The target is an archaeal DUF4258 domain-containing protein, possibly a single domain of it: MKIIYTNHAEEKIAERKISKKTIEKSLTNPEVVLEGRGDVKIVHKLIRDKLLRIVYRLENDILVVITAYYTHPERYEE

The starting binder is a nanobody (VHH): QVQLQESGGGLVQAGGSLRLSCAASGSTSSIDLMGWYRQAPGKQRELVAVIMGGSTLYADSVKGRFTISRDNAKNTVYLQMDSLRPEDTAVYYCNAVVGLLDPKEYWGQGTQVTVSS

Modelled complex:
């Protein structure tokens, strides 16, 4: 599985201090995956005491990460 | 904009039950998910449960004891808390997330739950 990041995703994960390692582990071992509008999918994964959400789209066999964030933004750092 | 108002907290003996309510108002059709968090004194705020359309997730510490549910007609999310323990004592906060790509979070003011032994 090949994973790439949009420019928006790169900017937001750096701003939010979310590692690509955490994102990629969550993409390979999700808890809840929902369908979003259009062709996007939303991964939900409990990490310690907060919820990580990852928005992605499949383009052919490539997983394109659009954004990621925790639902408790004051706690981006680990 | 979304406004959240919690209710239903209080004092209860261990083994007892409480039902928390979170009434949402404002732009409620734009809410992507809602949930409950809690914060005990001296601890970090922790996720308890979330509801996302028809799916739910629970913290391991509350699985089997707590149930999150939603009444779409009333724009209200509930947390049914059964088999309460003293370690469940905390301020419980309702949370809503609006927007997928640039999310905004809204929080209630919190409701105190105190479980005595």
């Amino acid at each position: 599985m090949k994973i790439i990041y949009t420019n928006h995703a790169e900017e937001k994960i750096a701003e939010r201090k979310i590692s690509k390692k955490t994102i990629e582990k969550s993409l390979t071992n999700p808890e809840v995956v929902l369908e979003g509008r259009g062709d996007v999918k939303i991964v939900h994964k409990l990490i310690r005491d907060k919820l990580l959400r990852i928005v992605y789209r499949l383009e052919n066999d490539i997983l394109v990460v659009i954004t990621a964030y925790y639902t408790h933004p004051e706690r981006y750092e680990e | 904009q979304v406004q959240l108002q919690e209710s239903g907290g209080g004092l209860v003996q261990a083994g007892g039950s409480l039902r928390l309510s979170c009434a949402a108002s404002g732009s409620t059709s734009s809410i992507d998910l809602m949930g409950w968090y809690r914060q005990a004194p001296g601890k970090q705020r922790e996720l308890v449960a979330v509801i996302m359309g028809g799916s739910t997730l629970y913290a391991d510490s509350v699985k089997g004891r707590f149930t999150i549910s939603r009444d779409n007609a009333k724009n209200t999310v509930y947390l049914q808390m059964d088999s309460l323990r003293p370690e469940d004592t905390a301020v419980y906060y309702c949370n809503a997330v609006v927007g997928l790509l640039d999310p905004k979070e809204y929080w209630g003011q919190g409701t105190q739950v105190t479980v005595s032994s």

The site lies mostly on the target's strands and adjoining loops. The binder's CDR2 covers target Val32, Leu34, His44 and Leu51, while CDR1 meets target Arg53. CDR3 runs from target Ile42 and Val55 across Tyr69 to Thr71 and Pro73. The framework also takes part: binder Tyr37, Arg45 and Trp107 surround target His72, and binder Leu47 shares a backbone hydrogen bond with target Asp49.

Numbering is sequential along each chain and follows no antibody scheme. All structures and binding outcomes here are computed, and none has been measured. Each design is made from the reference, the best binder so far, which is initially the starting nanobody.

The first design changes Leu33 to Thr in CDR1 and Gly99 to Ser in CDR3. Leu33 rests against target Arg53, while Gly99 only grazes target Arg53 and Tyr69. Carrying both, the binder is predicted to be impaired in binding, so the reference stays. No reliable pose emerges. Losing leucine's nonpolar reach or glycine's backbone freedom could each be responsible.

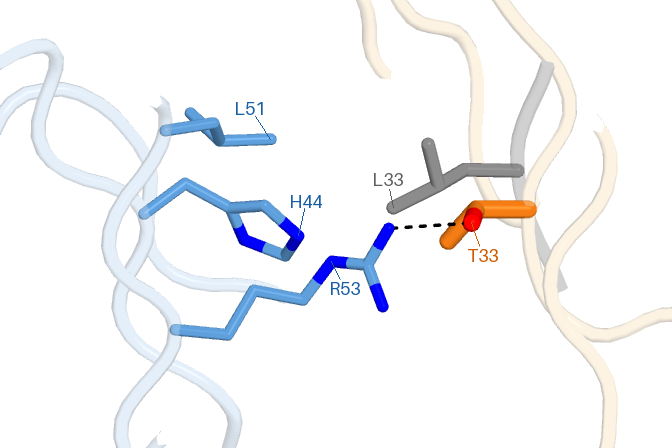
Leu33 to Thr beside target His44, Leu51 and Arg53, with the old side chain gray, the new one orange and target residues blue. Each close-up shows one of several predicted models, with close polar atoms joined by dashes; the text counts only contacts that most of the models share.

The next design combines Ser55 to Gly in CDR2 with Leu100 to Ile in CDR3. Ser55 touches target Val32; Leu100 lies against target Ile42 and Val55, its backbone hydrogen-bonded to target Tyr69. As I read the prediction, the pair is a non-event for binding, and it is not kept. Gly55 gives up its contact, while Ile100 reproduces those of leucine, probably because it is equally large and hydrophobic.

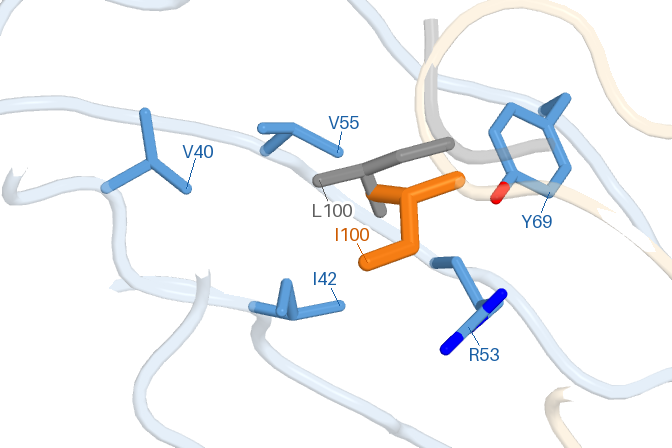
Leu100 to Ile among target Ile42, Arg53, Val55 and Tyr69.

Val97 to Leu and Val98 to Ala alter neighbours in CDR3. Val97 touches target Thr71, and Val98 has no consistent partner. With these substitutions, the binder is expected to bind about as strongly, leaving the reference in place. Leu97 meets target Tyr69 instead, and Ala98 remains unengaged, so one contact may simply be traded for another.

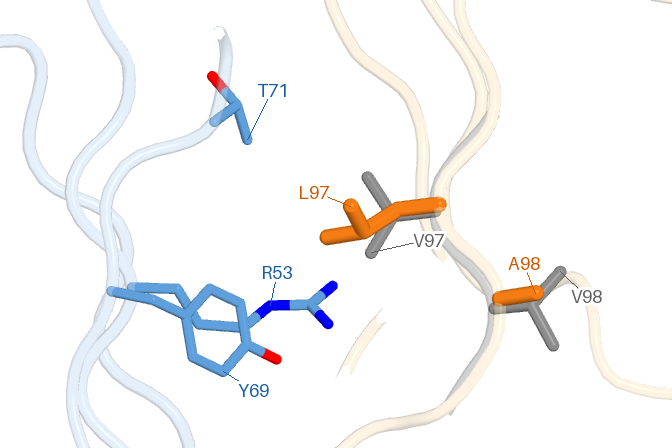
Val97 to Leu and Val98 to Ala near target Arg53, Tyr69 and Thr71.

Met52 to Ile changes a CDR2 residue that covers target Val32, Leu34 and His44. The binder bearing it is predicted to stick about as well as the reference, which keeps methionine. Ile52 still reaches target Leu34 and His44, suggesting that a shorter, branched hydrophobic side chain serves this patch adequately.

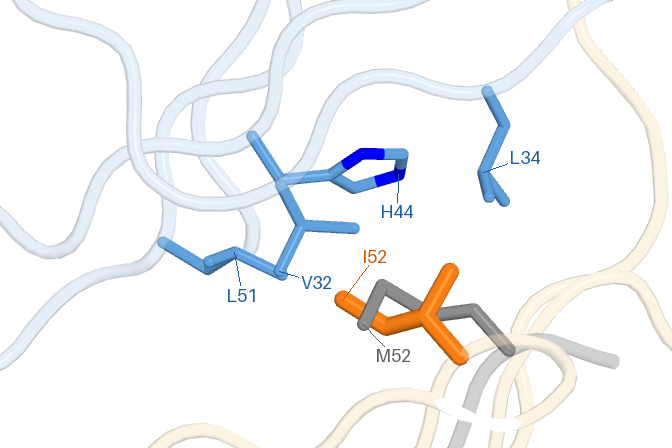
Met52 to Ile against target Val32, Leu34, His44 and Leu51.

Leu33 to Asp puts an acid where leucine leans on target Arg53. Carrying it, the binder has poorer computed binding than the reference and is set aside. It cannot be placed on the target with confidence, so there is no evidence of a salt bridge. With target Leu51 nearby, stripping water from a carboxylate may cost more than the arginine repays.

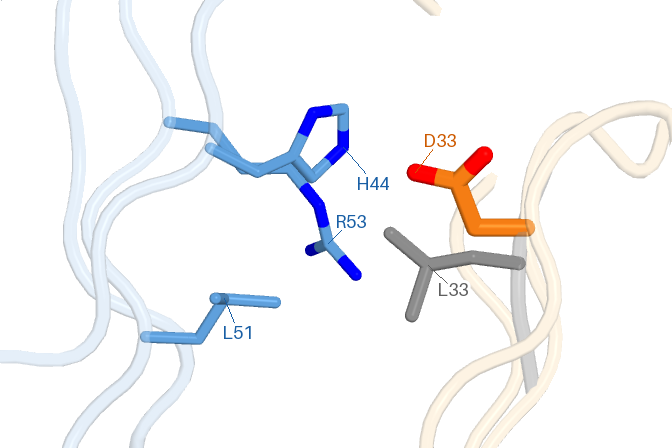
Leu33 to Asp near target His44, Leu51 and Arg53.

Val97 to Phe and Pro103 to Tyr bring aromatic rings to CDR3 positions that touch target Thr71 and Tyr69, respectively. I read the pair as a predicted loss for binding, and neither is retained. The resulting pose is uncertain. The rings may crowd the interface, or the loop may lose the shape that proline gives it.

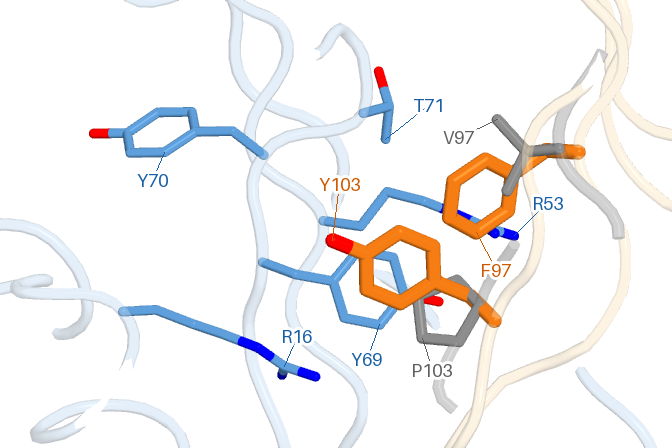
Val97 to Phe and Pro103 to Tyr near target Arg16, Tyr69 and Thr71.

Another design pairs Val97 to Ile with Leu100 to Phe. The valine sits on target Thr71, and the leucine on target Ile42 and Val55, with a backbone bond to Tyr69. Edited this way, the binder is expected to bind less strongly, so the reference stands. No dependable complex is available to inspect. Phenylalanine may be too bulky for leucine's space, although Ile97 could also contribute.

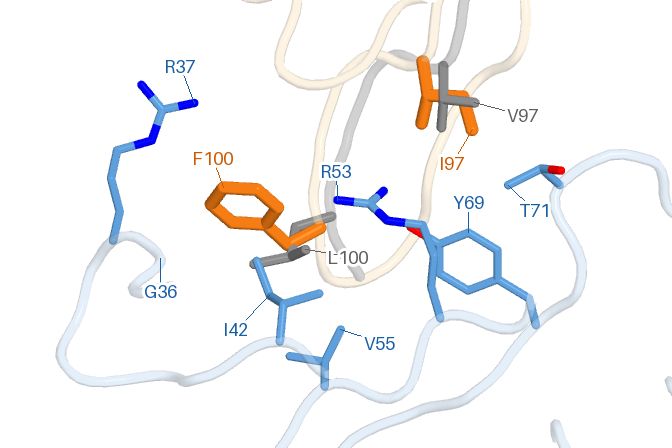
Leu100 to Phe and Val97 to Ile with target Ile42, Val55, Tyr69 and Thr71.

Glu105 to Phe replaces a CDR3 residue that lies along target Thr71 and Pro73 and hydrogen-bonds to the backbone of target His72. The binder bearing it is predicted to stick better and becomes the reference. Phe105 loses the hydrogen bond but keeps both packing partners; elsewhere, binder Leu57 gains target Leu51 and binder Leu100 gains target Arg53. A nonpolar ring plausibly suits proline and the threonine methyl better than a charged group does.

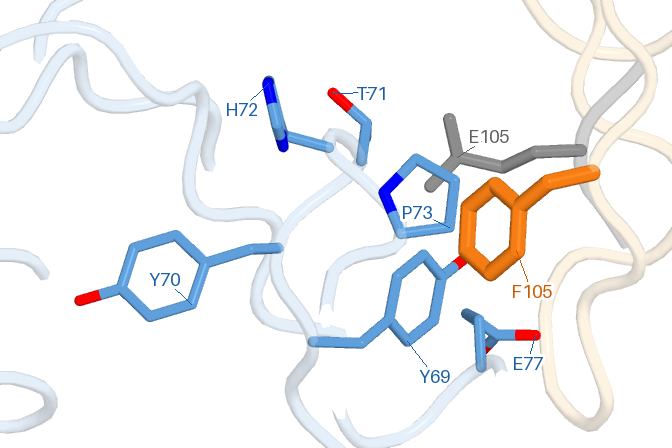
Glu105 to Phe beside target Tyr69, Thr71, His72 and Pro73.

Met52 to Arg comes with Leu100 to Ser. In this reference, Met52 contacts target Leu34, Ile42 and His44, while Leu100 contacts target Ile42, Arg53 and Val55 and bonds to Tyr69. Carrying both, the binder is severely impaired in predicted binding and is dropped. It finds no convincing pose. Polar replacements probably leave two largely hydrophobic patches poorly covered, though their separate costs are unknown.

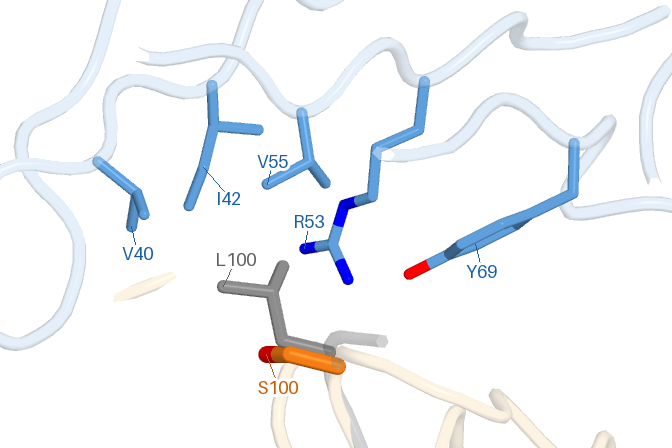
Leu100 to Ser, laid onto the reference pose, with target Ile42, Arg53, Val55 and Tyr69.

Met52 to Ile returns alongside Lys104 to Glu in CDR3. Met52 lies on target Leu34, Ile42 and His44, whereas Lys104 makes no lasting contact. As I see the prediction, this is a gain for binding, and both substitutions enter the reference. Ile52 covers target Val32, Leu34 and His44; binder Ser55 regains target Val32, and binder Leu57 leaves target Leu51. Glu104 has no steady partner either. Isoleucine's earlier neutrality hints at a longer-range charge effect from Glu104, but the background has changed, and the contacts do not settle the cause.

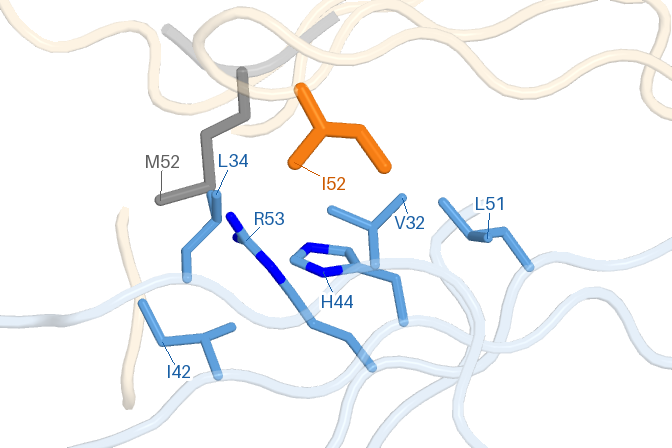
Met52 to Ile with target Val32, Leu34, Ile42 and His44.

Leu33 to Tyr enlarges a residue that now only brushes target His44, Arg53 and Thr71. With this substitution, the binder is expected to bind less strongly, and leucine stays. Tyr33 contacts target Leu51 and Thr71 and hydrogen-bonds to the latter, but binder Leu100 loses target Arg53. The ring may win its own contacts at the expense of the surrounding fit.

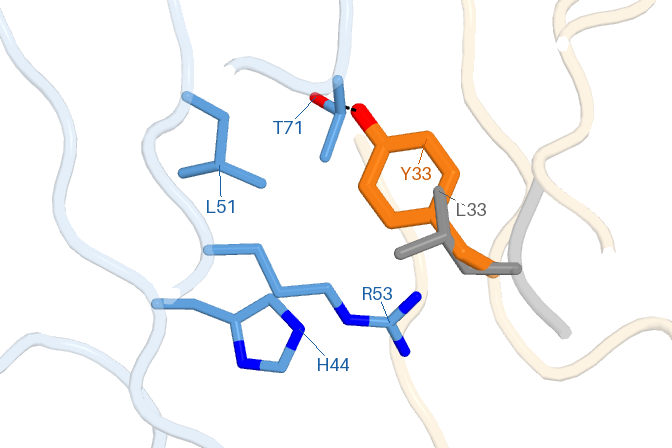
Leu33 to Tyr among target His44, Leu51, Arg53 and Thr71.

Leu33 to Pro changes that same loosely engaged residue, together with Asn95 to Asp in CDR3, where asparagine just reaches target Thr71. The binder bearing both is modelled as sticking better and becomes the reference. Pro33 rests on target Thr71, while Asp95 contacts and hydrogen-bonds to target His72. Binder Arg45 also bonds to that histidine, the backbone of binder Asp32 bonds to target Arg53, and binder Ile52 reaches target Leu51. Binder Tyr37 loses its bond to target Thr71. Proline may organize CDR1 while aspartate secures the histidine, but neither is tested alone.

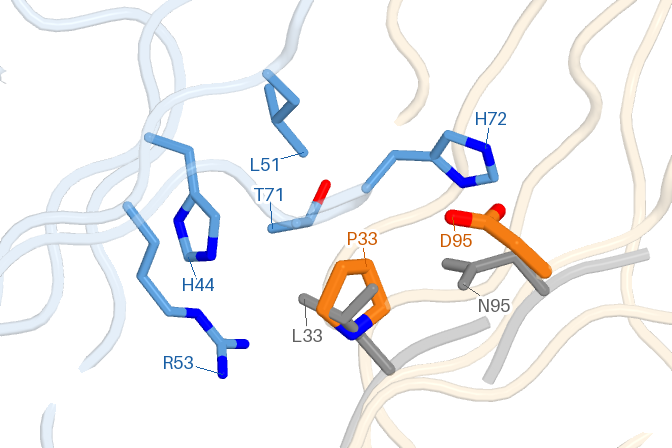
Leu33 to Pro and Asn95 to Asp near target Arg53, Thr71 and His72.

Leu101 to His alters a CDR3 contact with target Val55. Carrying it, the binder is predicted to be weaker than the reference and is not taken forward. His101 touches target Ile66 instead. The more polar imidazole is probably a poorer match for this aliphatic surface.

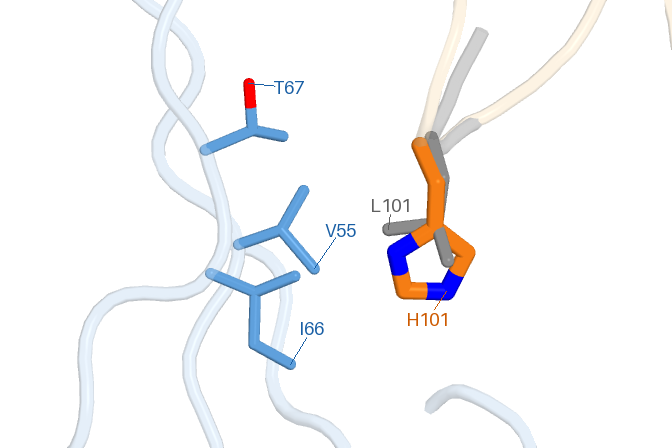
Leu101 to His beside target Val55, Ile66 and Thr67.

Asp32 to Phe in CDR1 is combined with Pro103 to Val. Asp32 holds target Arg53 through a salt bridge and a backbone hydrogen bond, and Pro103 lies against target Tyr69. I read the result as a large predicted loss, so the reference is unchanged. Phe32 scarcely meets the arginine, while Val103 retains the tyrosine. Target Arg53 gains a bond to the backbone of binder Gly99 but loses binder Leu100, and binder Pro33 picks up target Leu51. The missing salt bridge is a likely cause, though a looser CDR3 may share responsibility.

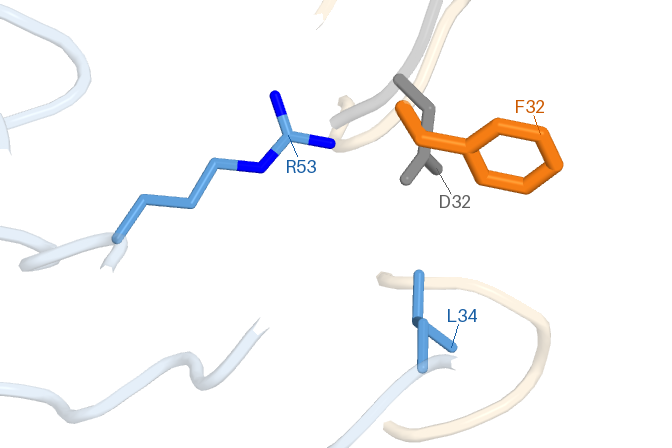
Asp32 to Phe near target Leu34 and Arg53.

Gly53 to Gln adds a side chain in CDR2 where glycine only skims target Leu34. So edited, the binder is expected to bind more strongly, and Gln53 joins the reference. It settles against target Leu34, while binder Leu47 gains contact with target Leu51. Glutamine's methylene groups plausibly cover the leucine without introducing a charge.

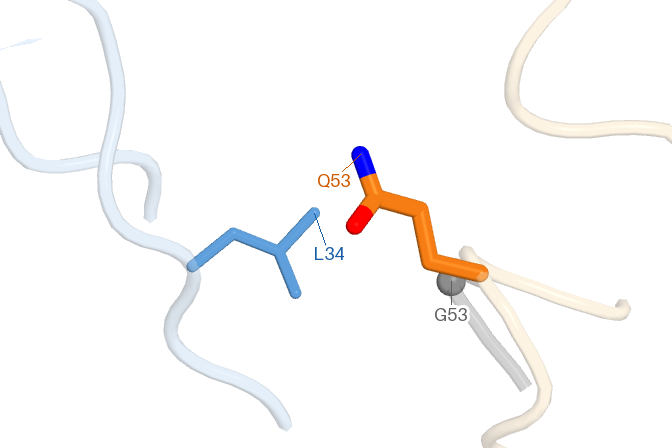
Gly53 to Gln beside target Leu34.

Gln53 to Arg then varies this contact with target Leu34. The binder bearing arginine is predicted to stick less well, so glutamine remains. The new side chain still touches target Leu34 and adds a hydrogen bond to the backbone of target Glu35. These contacts do not explain the decline; the charge, or the cost of ordering a longer side chain, might.

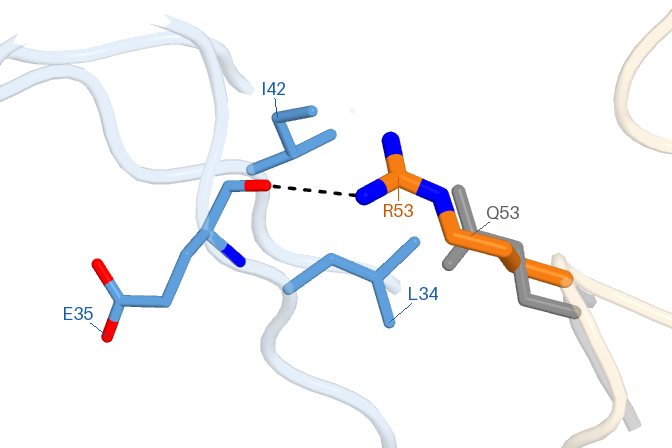
Binder Gln53 to Arg with target Leu34, Glu35 and Ile42.

Leu101 to Met accompanies Phe105 to Tyr. Leu101 touches target Val55, and Phe105 spans target Tyr69, Thr71 and Pro73. Carrying both, the binder is greatly impaired in computed binding, and neither is kept. Met101 reaches target Val55 and Ile66. Tyr105 bonds to the backbone of target Tyr70 but leaves Tyr69. Binder Arg45 also loses its bond to target His72, and binder Leu47 its contact with target Leu51. Even conservative substitutions may shift the framework's seating, though which one does so here is unresolved.

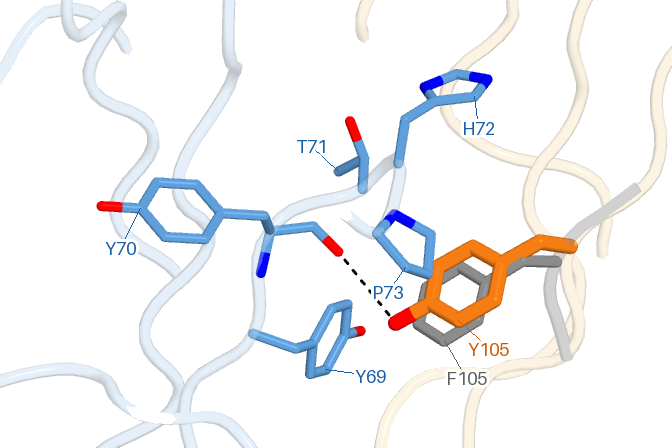
Phe105 to Tyr along target Tyr69, Tyr70, Thr71, His72 and Pro73.

Pro103 to Glu replaces the CDR3 proline that rests against target Tyr69. To my reading, this is a large loss in predicted binding, and proline stays. The complex is too uncertain to assign new contacts. The proline ring probably both covers the tyrosine and constrains the loop, which would fit the poorer results of the paired designs containing Tyr103 or Val103.

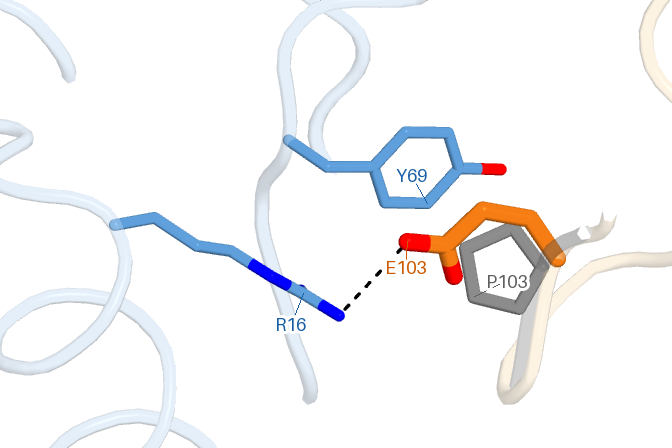
Pro103 to Glu near target Arg16 and Tyr69.

Pro33 to Leu is paired with Ile52 to Leu. Pro33 sits on target Thr71, and Ile52 on target Val32, Leu34 and His44. With these substitutions, the binder is expected to bind far less strongly, and the reference holds. Leu33 returns to target Arg53, and binder Tyr37 recovers its bond to target Thr71, but binder Asp32 loses its backbone bond to the arginine. Both Leu52 and binder Gln53 come away from target Leu34, and binder Leu47 from target Leu51. Disturbance of either loop could account for the result.

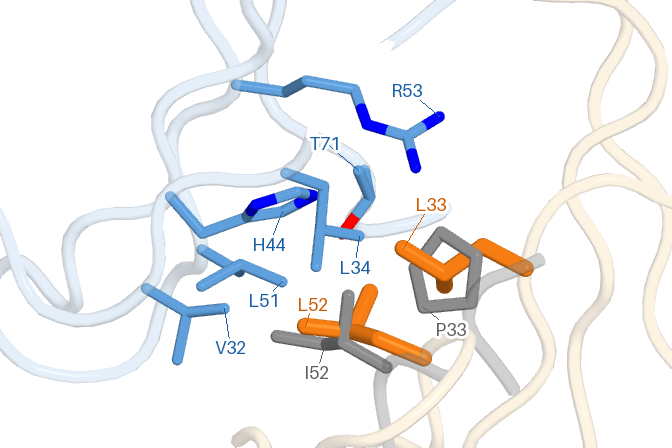
Ile52 to Leu and Pro33 to Leu with target Val32, Leu34, His44, Arg53 and Thr71.

The best design overall carries Pro33, Ile52, Gln53, Asp95, Glu104 and Phe105. Its interface is confidently modelled, and it is predicted to bind far better than the starting nanobody: QVQLQESGGGLVQAGGSLRLSCAASGSTSSIDPMGWYRQAPGKQRELVAVIIQGSTLYADSVKGRFTISRDNAKNTVYLQMDSLRPEDTAVYYCDAVVGLLDPEFYWGQGTQVTVSS

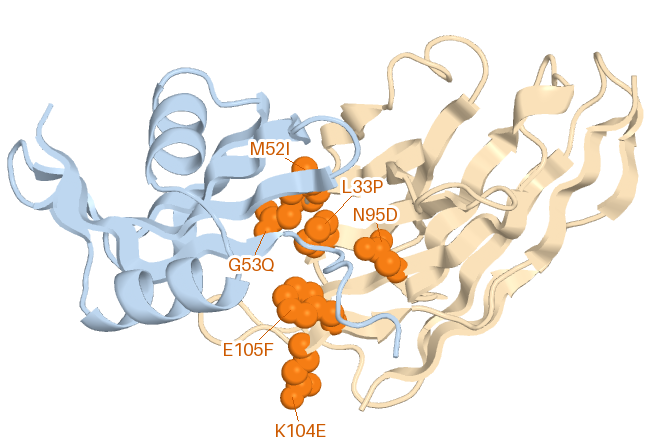
The final complex, with the target pale blue, the binder pale orange and the side chains that differ from the start as orange spheres.

The predictions favor close-fitting nonpolar cover over this target's strands. Binder Ile52 takes target Val32, Leu34 and His44, with uncharged Gln53 beside it, while binder Leu100 and Leu101 together cover target Ile42 and Val55. Along target Tyr69, Thr71 and Pro73, the preferred binder residues are a modest aliphatic at 97, proline at 103 and phenylalanine at 105.

The favored polar contacts are specific: binder Asp32 pairs with target Arg53, and binder Asp95 and Arg45 bond to target His72, flanked by framework Tyr37 and Trp107. Pro33 is worth keeping with Asp95, and Ile52 with Glu104, since their predicted gains come as pairs.

The clearest things to avoid in the binder are aspartate or tyrosine at 33, arginine at 53, histidine at 101 and especially glutamate at 103. Paired designs also caution against removing Asp32, placing aromatics at 97 or 100, and making 52 or 100 polar. An extra hydrogen bond is no assurance of better predicted binding, as the designs with Tyr33, Arg53 and Tyr105 in the binder each make one and still fare worse.